Substitutions in a nanobody against a bacterial molybdenum-pterin-binding protein

The target, a molybdenum-pterin-binding protein or possibly one domain of it: MRYQIKYKVWLEKDGEIIMGLGREKLLKEIQKQGSISKAAKELGISYKKAWSFLKAMEKRLGTKLVETKRGGEKGGGAVLTEEAQKLIKEFEKLVKRFEGVKKRAESNG

The starting binder, a nanobody (VHH): QVQLVESGGGLVQAGGSLRLSCAASGSDISKYRTGWYRQAPGKQRELVAAINSLGWIVYADSVKGRFTLSRDNAKNTVYLQMNSLKPEDTAVYYCNVFNGDDYWGQGTQVTVSS

Computed backbone of the complex, before any changes:
């Protein structure tokens, strides 16, 4: 019998999502691009939707995830806070553990 | 309405210490990211230290090991203990609470003379 195990994992606080694969992609793309607008474009979502996801995460988590740079010579910019980088790292550790469980279960066949 | 009152700033010689306090009202700071930013003349306001609702504490690299952030939830107050002060630490220090919007105190001047 051959099958592949699939899973999804996300984090909630008080019943509300604060992190998941899609939200992680958004944070990472912001870090890569230095811009919420460019990150949203690369991910195929509107700026308003990207901003809404960020603000909801920040409110639910009780921290800041993005610092915006003052505009000027380079235009508007954004950097991840250290808390956002910690959140990504902790989420990736969790995903890695689930991936390990998946691989062990698939190997025991 | 969130109100933030900073105190503890002043003039100090290099190598000295200061302790900043920020008393908050209108918001329970244990539920929000709370901390300190600073702004030197001609520079952008930058993070110094913050603590969030999960108890995570972050520091700017330039202050790690010298500054300690702490929070007294019963007094709704956050503190910044600043040790081994350098002239480069000279700035206006602002208390900040972030609940989706940023709230700022009026600022307290810290001047470190050599």
């Amino acid at each position: 019998m051959r099958y592949q195990i699939k899973y999804k994992v996300w984090l909630e606080k008080d019943g509300e999502i604060i992190m998941g694969l899609g939200r992680e992609k958004l944070l990472k793309e912001i870090q890569k691009q230095g811009s919420i607008s460019k990150a949203a474009k690369e991910l195929g979502i509107s700026y308003k939707k990207a901003w809404s996801f960020l603000k909801a995460m920040e409110k639910r988590l009780g921290t800041k995830l993005v610092e915006t740079k003052r505009g000027g010579e380079k235009g508007g910019g954004a950097v991840l806070t250290e808390e956002a980088q910690k959140l990504i790292k902790e989420f990736e550790k969790l995903v890695k553990r689930f991936e390990g469980v998946k691989k062990r279960a698939e190997s025991n066949g | 309405q969130v109100q933030l009152v900073e105190s503890g700033g002043g003039l100090v010689q290099a190598g000295g210490s200061l302790r900043l306090s920020c008393a908050a009202s209108g918001s329970d700071i244990s539920k929000y990211r709370t901390g300190w930013y600073r702004q030197a003349p001609g520079k952008q306001r930058e993070l110094v230290a913050a603590i969030n609702s999960l108890g995570w504490i972050v520091y700017a690299d330039s202050v790690k090991g010298r500054f300690t952030l702490s929070r007294d939830n019963a007094k709704n107050t956050v503190y910044l203990q600043m040790n081994s002060l350098k002239p480069e630490d000279t700035a206006v220090y602002y208390c900040n609470v972030f609940n989706g919007d940023d709230y700022w105190g009026q600022g307290t001047q810290v001047t470190v003379s050599s």

The site centres on the target's G62, T63 and K64 loop. Around it lie a helix bearing K55, E58 and L61, another bearing E82, E83, K86 and L87, and the strand residues K13 and E67. Numbering runs sequentially along each chain and follows no antibody scheme.

All structures and binding outcomes here are computed, and none has been checked by experiment. Each design is made from the current lead and compared with it, beginning with the starting binder.

Design 1. Do R33->Y in CDR1 and F98->P in CDR3 bring about stronger predicted binding? Prediction: No, binding weakens greatly, and no reliable pose emerges. In the lead, R33 forms a salt bridge with the target's E83 and a backbone hydrogen bond with its G62, while F98 rests against its E58, T63 and K64. Tyrosine gives up the charge, and proline removes the aromatic ring and constrains the backbone. Either could be responsible.

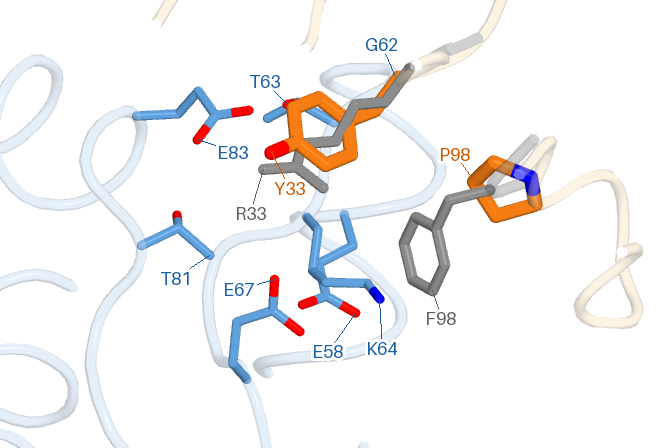
R33->Y and F98->P are overlaid on the earlier pose near the target's E58, T63, K64 and E83, with old side chains gray, new ones orange and target residues blue. In every panel, a dashed line is a polar contact in that particular model; the text goes by what most predictions agree on, which may be fewer bonds.

Design 2. Would you expect Y59->F in CDR2 to loosen the binder's hold on the target? Prediction: No, the hold is about the same. Both rings only graze the target's E82, so the tyrosine hydroxyl appears to contribute little at this edge of the interface. The lead keeps Y59.

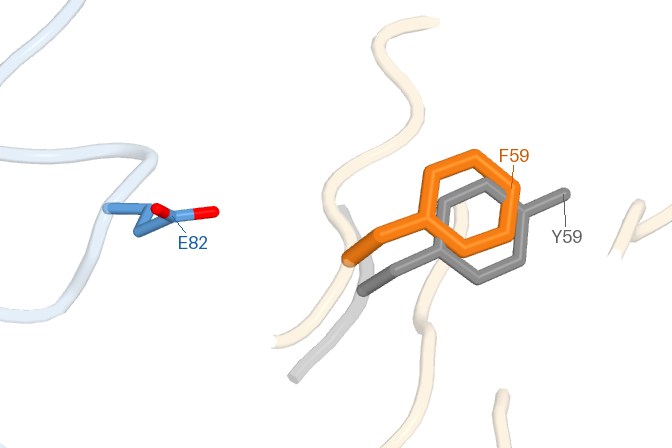
Y59->F is shown beside the target's E82.

Design 3. Would S53->R in CDR2 leave the binder binding any differently in the model? Prediction: Yes, far more weakly. S53 hydrogen-bonds to the backbone of the target's L61, whereas the arginine variant has no trustworthy placement. A serine so close to the target's main chain probably leaves little room for a long, charged replacement.

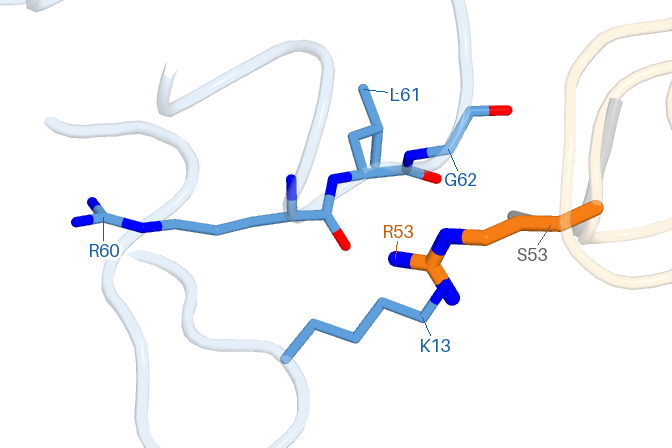
S53->R is superimposed on the earlier pose, with the target's K13, R60, L61 and G62.

Design 4. Is predicted binding preserved, improved or reduced following N52->D and W56->V in CDR2? Prediction: Sharply reduced, with no dependable pose. The lead's N52 hydrogen-bonds to the target's T63, and W56 lies across its E83, K86 and L87. Aspartate loses the amide's hydrogen-bond donor and brings negative charge near E83, while valine covers much less surface than tryptophan. Their effects cannot be separated here.

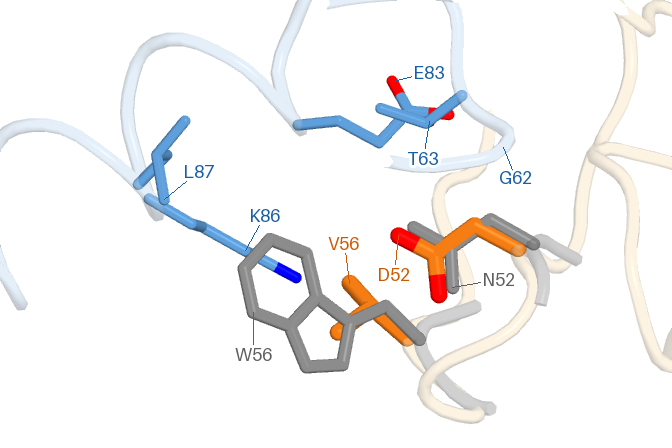
N52->D and W56->V appear with the target's T63, E83, K86 and L87.

Design 5. Does G100->T in CDR3 bring about stronger predicted binding than that of the current lead? Prediction: Yes, much stronger. Threonine, like the glycine before it, only brushes the target's K55, so its own contacts do not explain the gain. Elsewhere, the binder's S53 now nestles against the target's G62 and makes a backbone hydrogen bond with it. Replacing flexible glycine may steady CDR3 and help the whole binder settle. This design becomes the current lead.

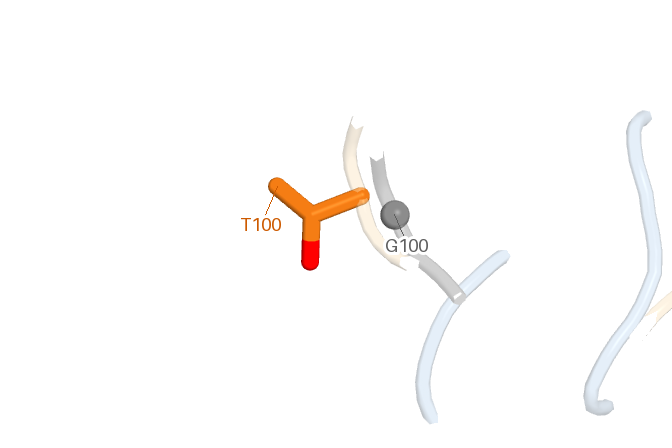
G100->T is shown with no target residue near enough to be drawn.

Design 6. Would you expect F98->Y and D101->K in CDR3 to loosen the hold? Prediction: No, they tighten it. Y98 keeps phenylalanine's packing against the target's E58, T63 and K64 and adds hydrogen bonds to its K55 and E58. Position 101 makes no lasting contact with either side chain. The new hydroxyl is a plausible explanation, but the charge reversal could also matter, and neither is tested alone. Both substitutions join T100 in the current lead.

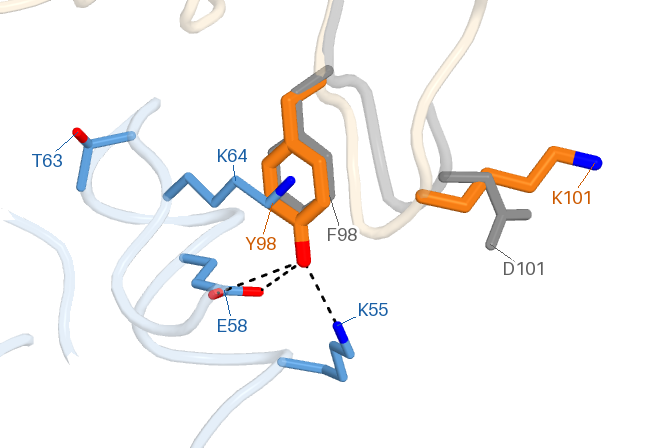
F98->Y and D101->K are shown with the target's K55, E58, T63 and K64.

Design 7. Would L54->Y in CDR2 change how the binder is predicted to bind? Prediction: Yes, it binds far more weakly. L54, which starts out against the target's L61, leans on its K13 in the current lead. With tyrosine, the model finds no convincing pose. This spot may suit leucine's size and flexible hydrocarbon shape better than a long, rigid ring.

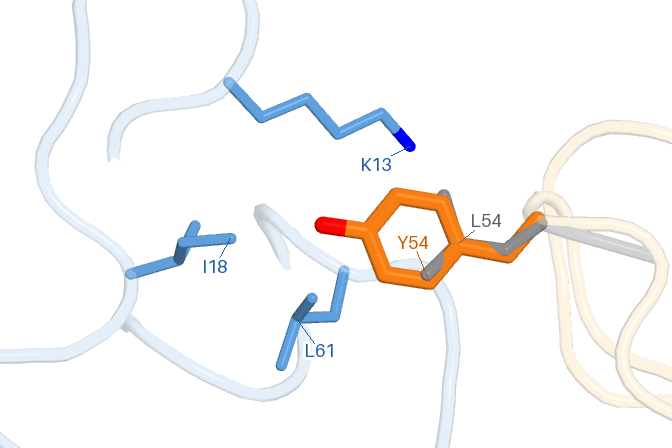
L54->Y appears among the target's K13, I18 and L61.

Design 8. Is modelled binding preserved, improved or reduced following S53->W in CDR2? Prediction: Greatly reduced, and the binder's placement becomes uncertain. The lead's S53 fits against the target's G62 and hydrogen-bonds to the backbone of both L61 and G62. Tryptophan and arginine differ in chemistry but share bulk, which suggests that this close approach needs a small residue.

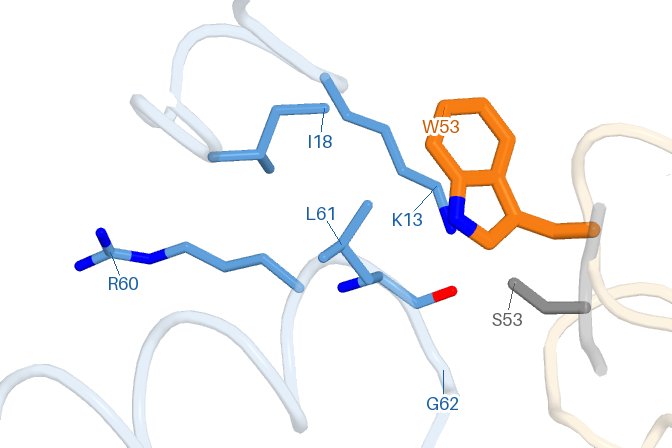
S53->W is shown near the target's K13, R60, L61 and G62.

Design 9. Do N52->H and W56->Y in CDR2 strengthen predicted binding? Prediction: No, binding is much weaker, with no credible pose. Histidine can still form hydrogen bonds, but its ring may not meet the target's T63 as asparagine does. Tyrosine stays aromatic but offers less surface than W56 spreads over the target's E83 and K86. At least one of these seemingly conservative substitutions, or their combination, is poorly tolerated.

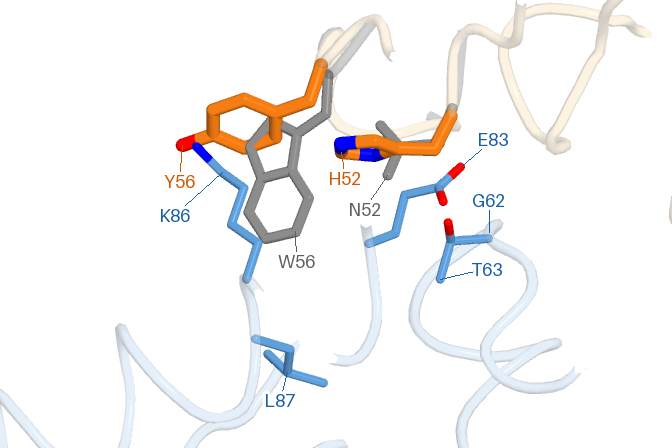
N52->H and W56->Y are overlaid on the earlier pose beside the target's T63, E83 and K86.

Design 10. Would you expect N99->E and D102->E in CDR3 to loosen the hold? Prediction: Yes, it loosens. Position 99 has no persistent contact before or after. E102 keeps aspartate's salt bridge to the target's K64, but the longer side chain also comes near the target's negatively charged E67. That repulsion may outweigh any benefit of extra reach, though an indirect effect of E99 remains possible.

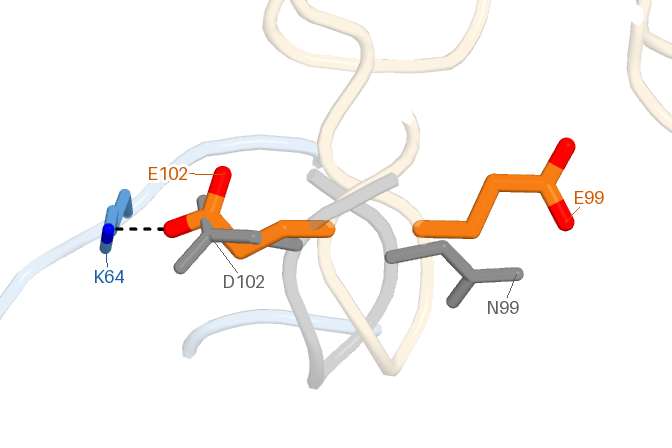
N99->E and D102->E are shown with the target's K64.

Design 11. Would R33->A in CDR1 and N52->A in CDR2 leave modelled binding any different? Prediction: Yes, far weaker, with no reliable docking position. Alanine can supply neither R33's salt bridge to the target's E83 nor N52's side-chain hydrogen bonding to its T63. Both original residues also pack against T63, so trimming them together probably hollows out the centre of the interface. Their individual shares are unknown.

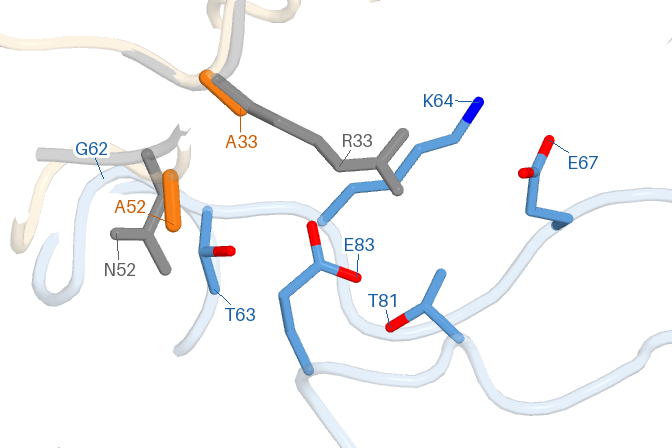
R33->A and N52->A are superimposed on the earlier pose, with the target's G62, T63, K64 and E83.

Design 12. Is predicted binding preserved, improved or reduced following W56->Q in CDR2 and T100->Y in CDR3? Prediction: Heavily reduced. Q56 keeps no stable contact where tryptophan covers the target's E83 and K86. Y100 lies against the target's W51 but lacks the backbone hydrogen bond to its K55 that T100 makes in the current lead. The binder's N52 also loses its hydrogen bond to the target's T63, and S53 its packing against G62. The new aromatic contact does not seem to compensate, and either substitution could cause the disruption.

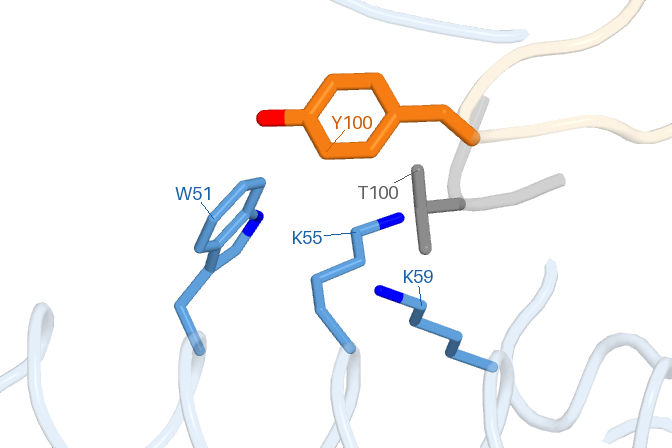
T100->Y is shown with the target's W51, K55 and K59.

Design 13. Does T100->W in CDR3 bring about stronger predicted binding than that of the current lead? Prediction: No, binding weakens greatly. Tryptophan lies along the target's K55 and K59, in place of the backbone hydrogen bond to K55. Meanwhile, the binder's S53 loses its packing and backbone bond with the target's G62, and W56 leaves the target's E83. Accommodating a large ring here probably shifts the binder and unseats CDR2.

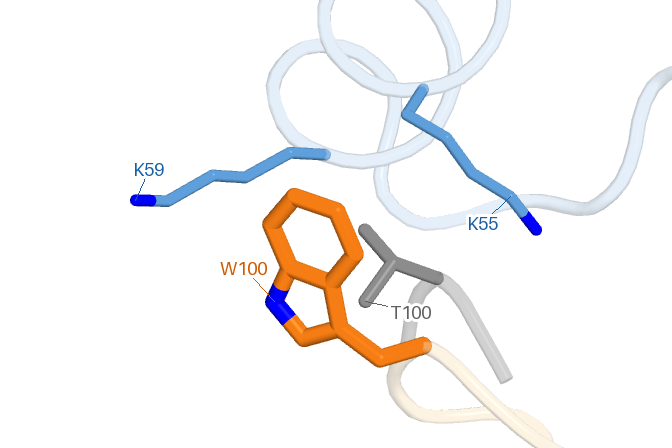
T100->W appears beside the target's K55 and K59.

Design 14. Would you expect R33->E in CDR1 to loosen the hold? Prediction: Yes, severely, and no dependable pose remains. R33 lies along the target's T63 and K64 and pairs with its E83. Glutamate might seem a better neighbour for the positive K64, but it would face E83 with a like charge. The result suggests that arginine's salt bridge and packing outweigh its uncomfortable proximity to K64.

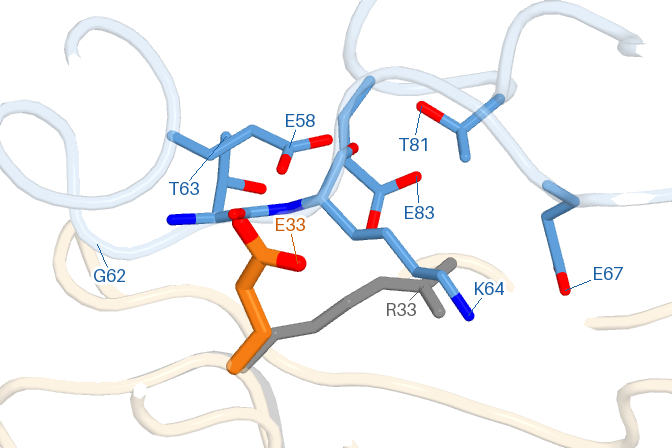
R33->E is overlaid on the earlier pose among the target's T63, K64, E67 and E83.

Design 15. Would V58->R in CDR2 and Y98->K in CDR3 make any difference to predicted binding? Prediction: Yes, it is far weaker, and the model cannot place the binder with confidence. The lead's V58 sits against the target's E82 and E83, and Y98 against its E58, T63 and K64. Positive side chains look attractive beside those glutamates, yet arginine may crowd valine's space, and lysine removes the ring while adding charge near the target's K55 and K64. Either could be the cause.

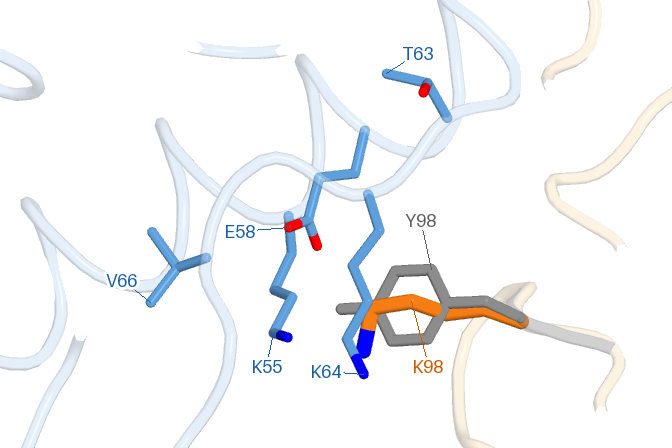
Y98->K is superimposed on the earlier pose, with the target's K55, E58, T63 and K64.

Design 16. Is computed binding preserved, improved or reduced following L54->P in CDR2? Prediction: Much reduced. Proline gives up leucine's contact with the target's K13 and only skims its L61 and G62. The binder's N52 gains packing and a hydrogen bond with the target's E83, but S53 loses its bond to L61, and W56 comes away from K86. Proline probably reshapes the loop. Together with the tyrosine result, this suggests that both side-chain fit and backbone shape matter here.

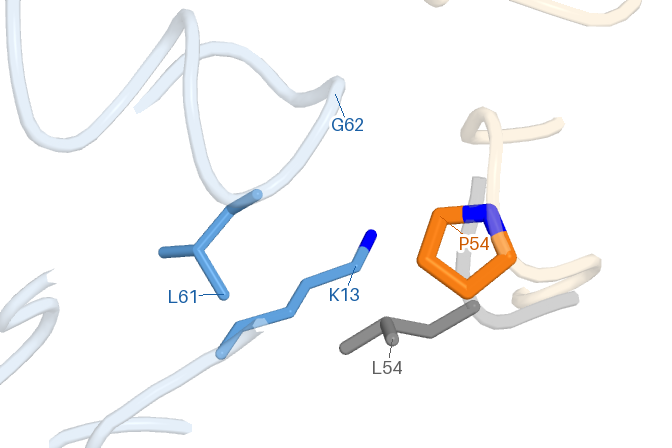
L54->P is shown with the target's K13, L61 and G62.

Design 17. Does T100->N in CDR3 bring about stronger predicted binding? Prediction: No, binding roughly matches that of the current lead. Asparagine keeps the backbone hydrogen bond to the target's K55, which needs no particular side chain. The binder's R33 no longer sits close to the like charge of the target's K64, with no evident benefit. A compact polar residue seems sufficient at position 100, and the lead keeps threonine.

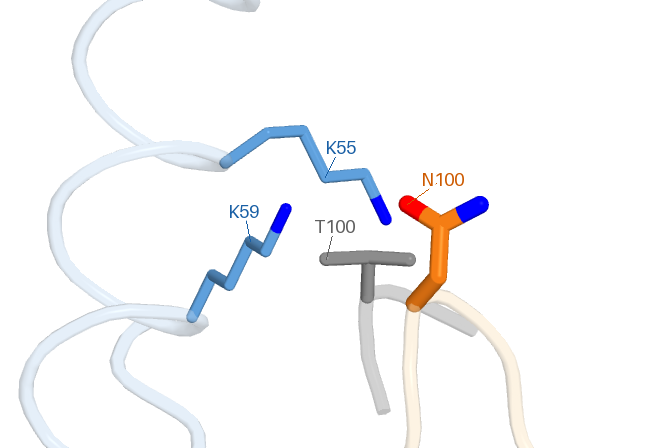
T100->N appears beside the target's K55 and K59.

Design 18. Would you expect R33->N in CDR1 to loosen the hold? Prediction: Yes, greatly, leaving no trustworthy pose. Asparagine is neutral, so repulsion from the target's E83 cannot be the whole reason that replacements here fare poorly. Arginine's positive charge and its long reach across the target's T63 and K64 probably both count, and no replacement tried offers that combination.

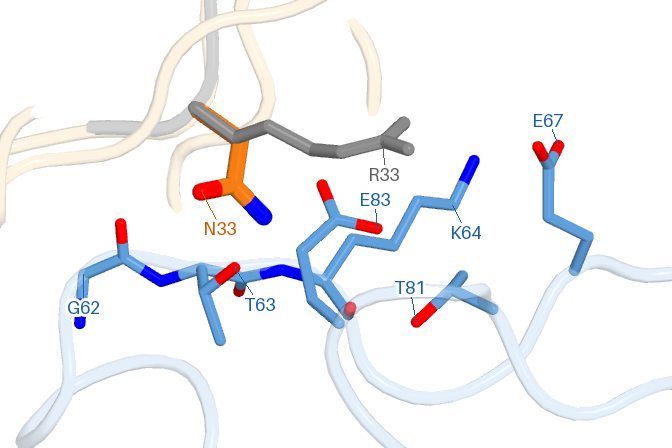
R33->N is overlaid on the earlier pose near the target's G62, T63, K64 and E83.

Design 19. Would V58->L in CDR2 and Y98->I in CDR3 leave the binder binding any differently in the model? Prediction: Yes, far more weakly, with no convincing placement. Leucine adds bulk where valine meets the target's E82 and E83. Isoleucine lacks both the flat ring that rests on the target's E58, T63 and K64 and the hydroxyl available to its K55 and E58. Hydrophobic character alone seems insufficient, although the pairing hides which position matters more.

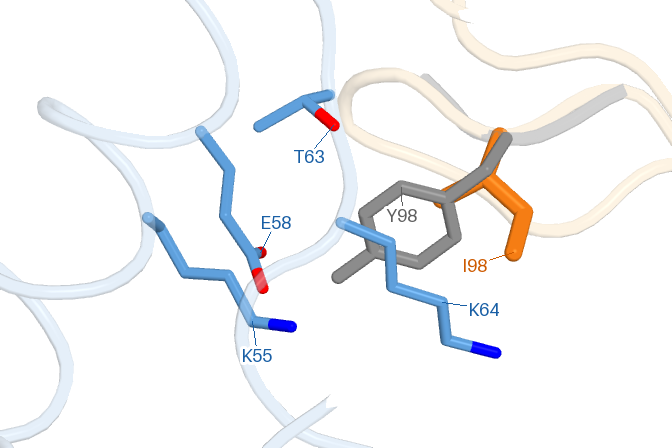
Y98->I is superimposed on the earlier pose, with the target's K55, E58, T63 and K64.

The best binder overall is design 6, which carries F98->Y, G100->T and D101->K: QVQLVESGGGLVQAGGSLRLSCAASGSDISKYRTGWYRQAPGKQRELVAAINSLGWIVYADSVKGRFTLSRDNAKNTVYLQMNSLKPEDTAVYYCNVYNTKDYWGQGTQVTVSS

It is predicted to bind far better than the starting binder, though confidence in its modelled interface is only moderate.

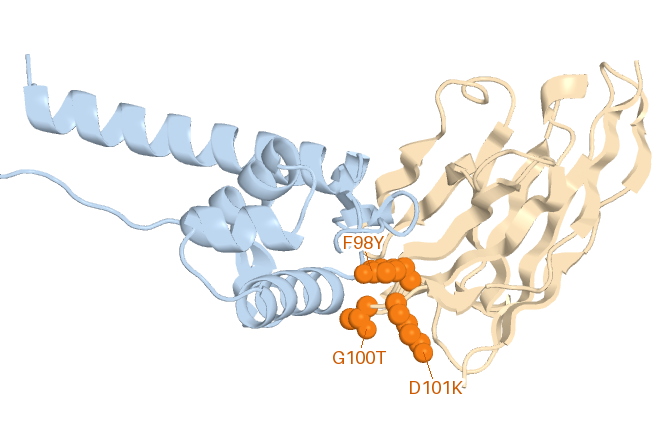
The whole final complex shows the target in pale blue and the binder in pale orange, with side chains that differ from the start as orange spheres.

What does this target want from a binder? The predictions favor a close fit around its G62, T63 and K64 loop. Single substitutions give the clearest evidence, supporting the binder's long, positive R33 reaching the target's E83, a small S53 against the target's backbone at L61 and G62, and L54 beside its K13. At binder position 100, they favor compact, polar threonine or asparagine, whose backbone bonds to the target's K55.

Paired substitutions give less certain support for the binder's N52 amide at the target's T63, a broad W56 ring over E83 and K86, and a compact V58 beside E82 and E83. They also favor an aromatic at binder position 98, preferably a tyrosine able to bond to the target's K55 and E58, and the short acid D102 paired with its K64. The framework's Y37 hydrogen-bonds to the target's E67 but is untested, the role of K101 is unresolved, and position 59 accepts either tyrosine or phenylalanine.

The predictions disfavor neutral or negative replacements for R33, bulk at position 53, tyrosine or proline at 54, and large rings at 100. A new contact tends to be a poor trade when it pulls CDR2 away from the target's central loop.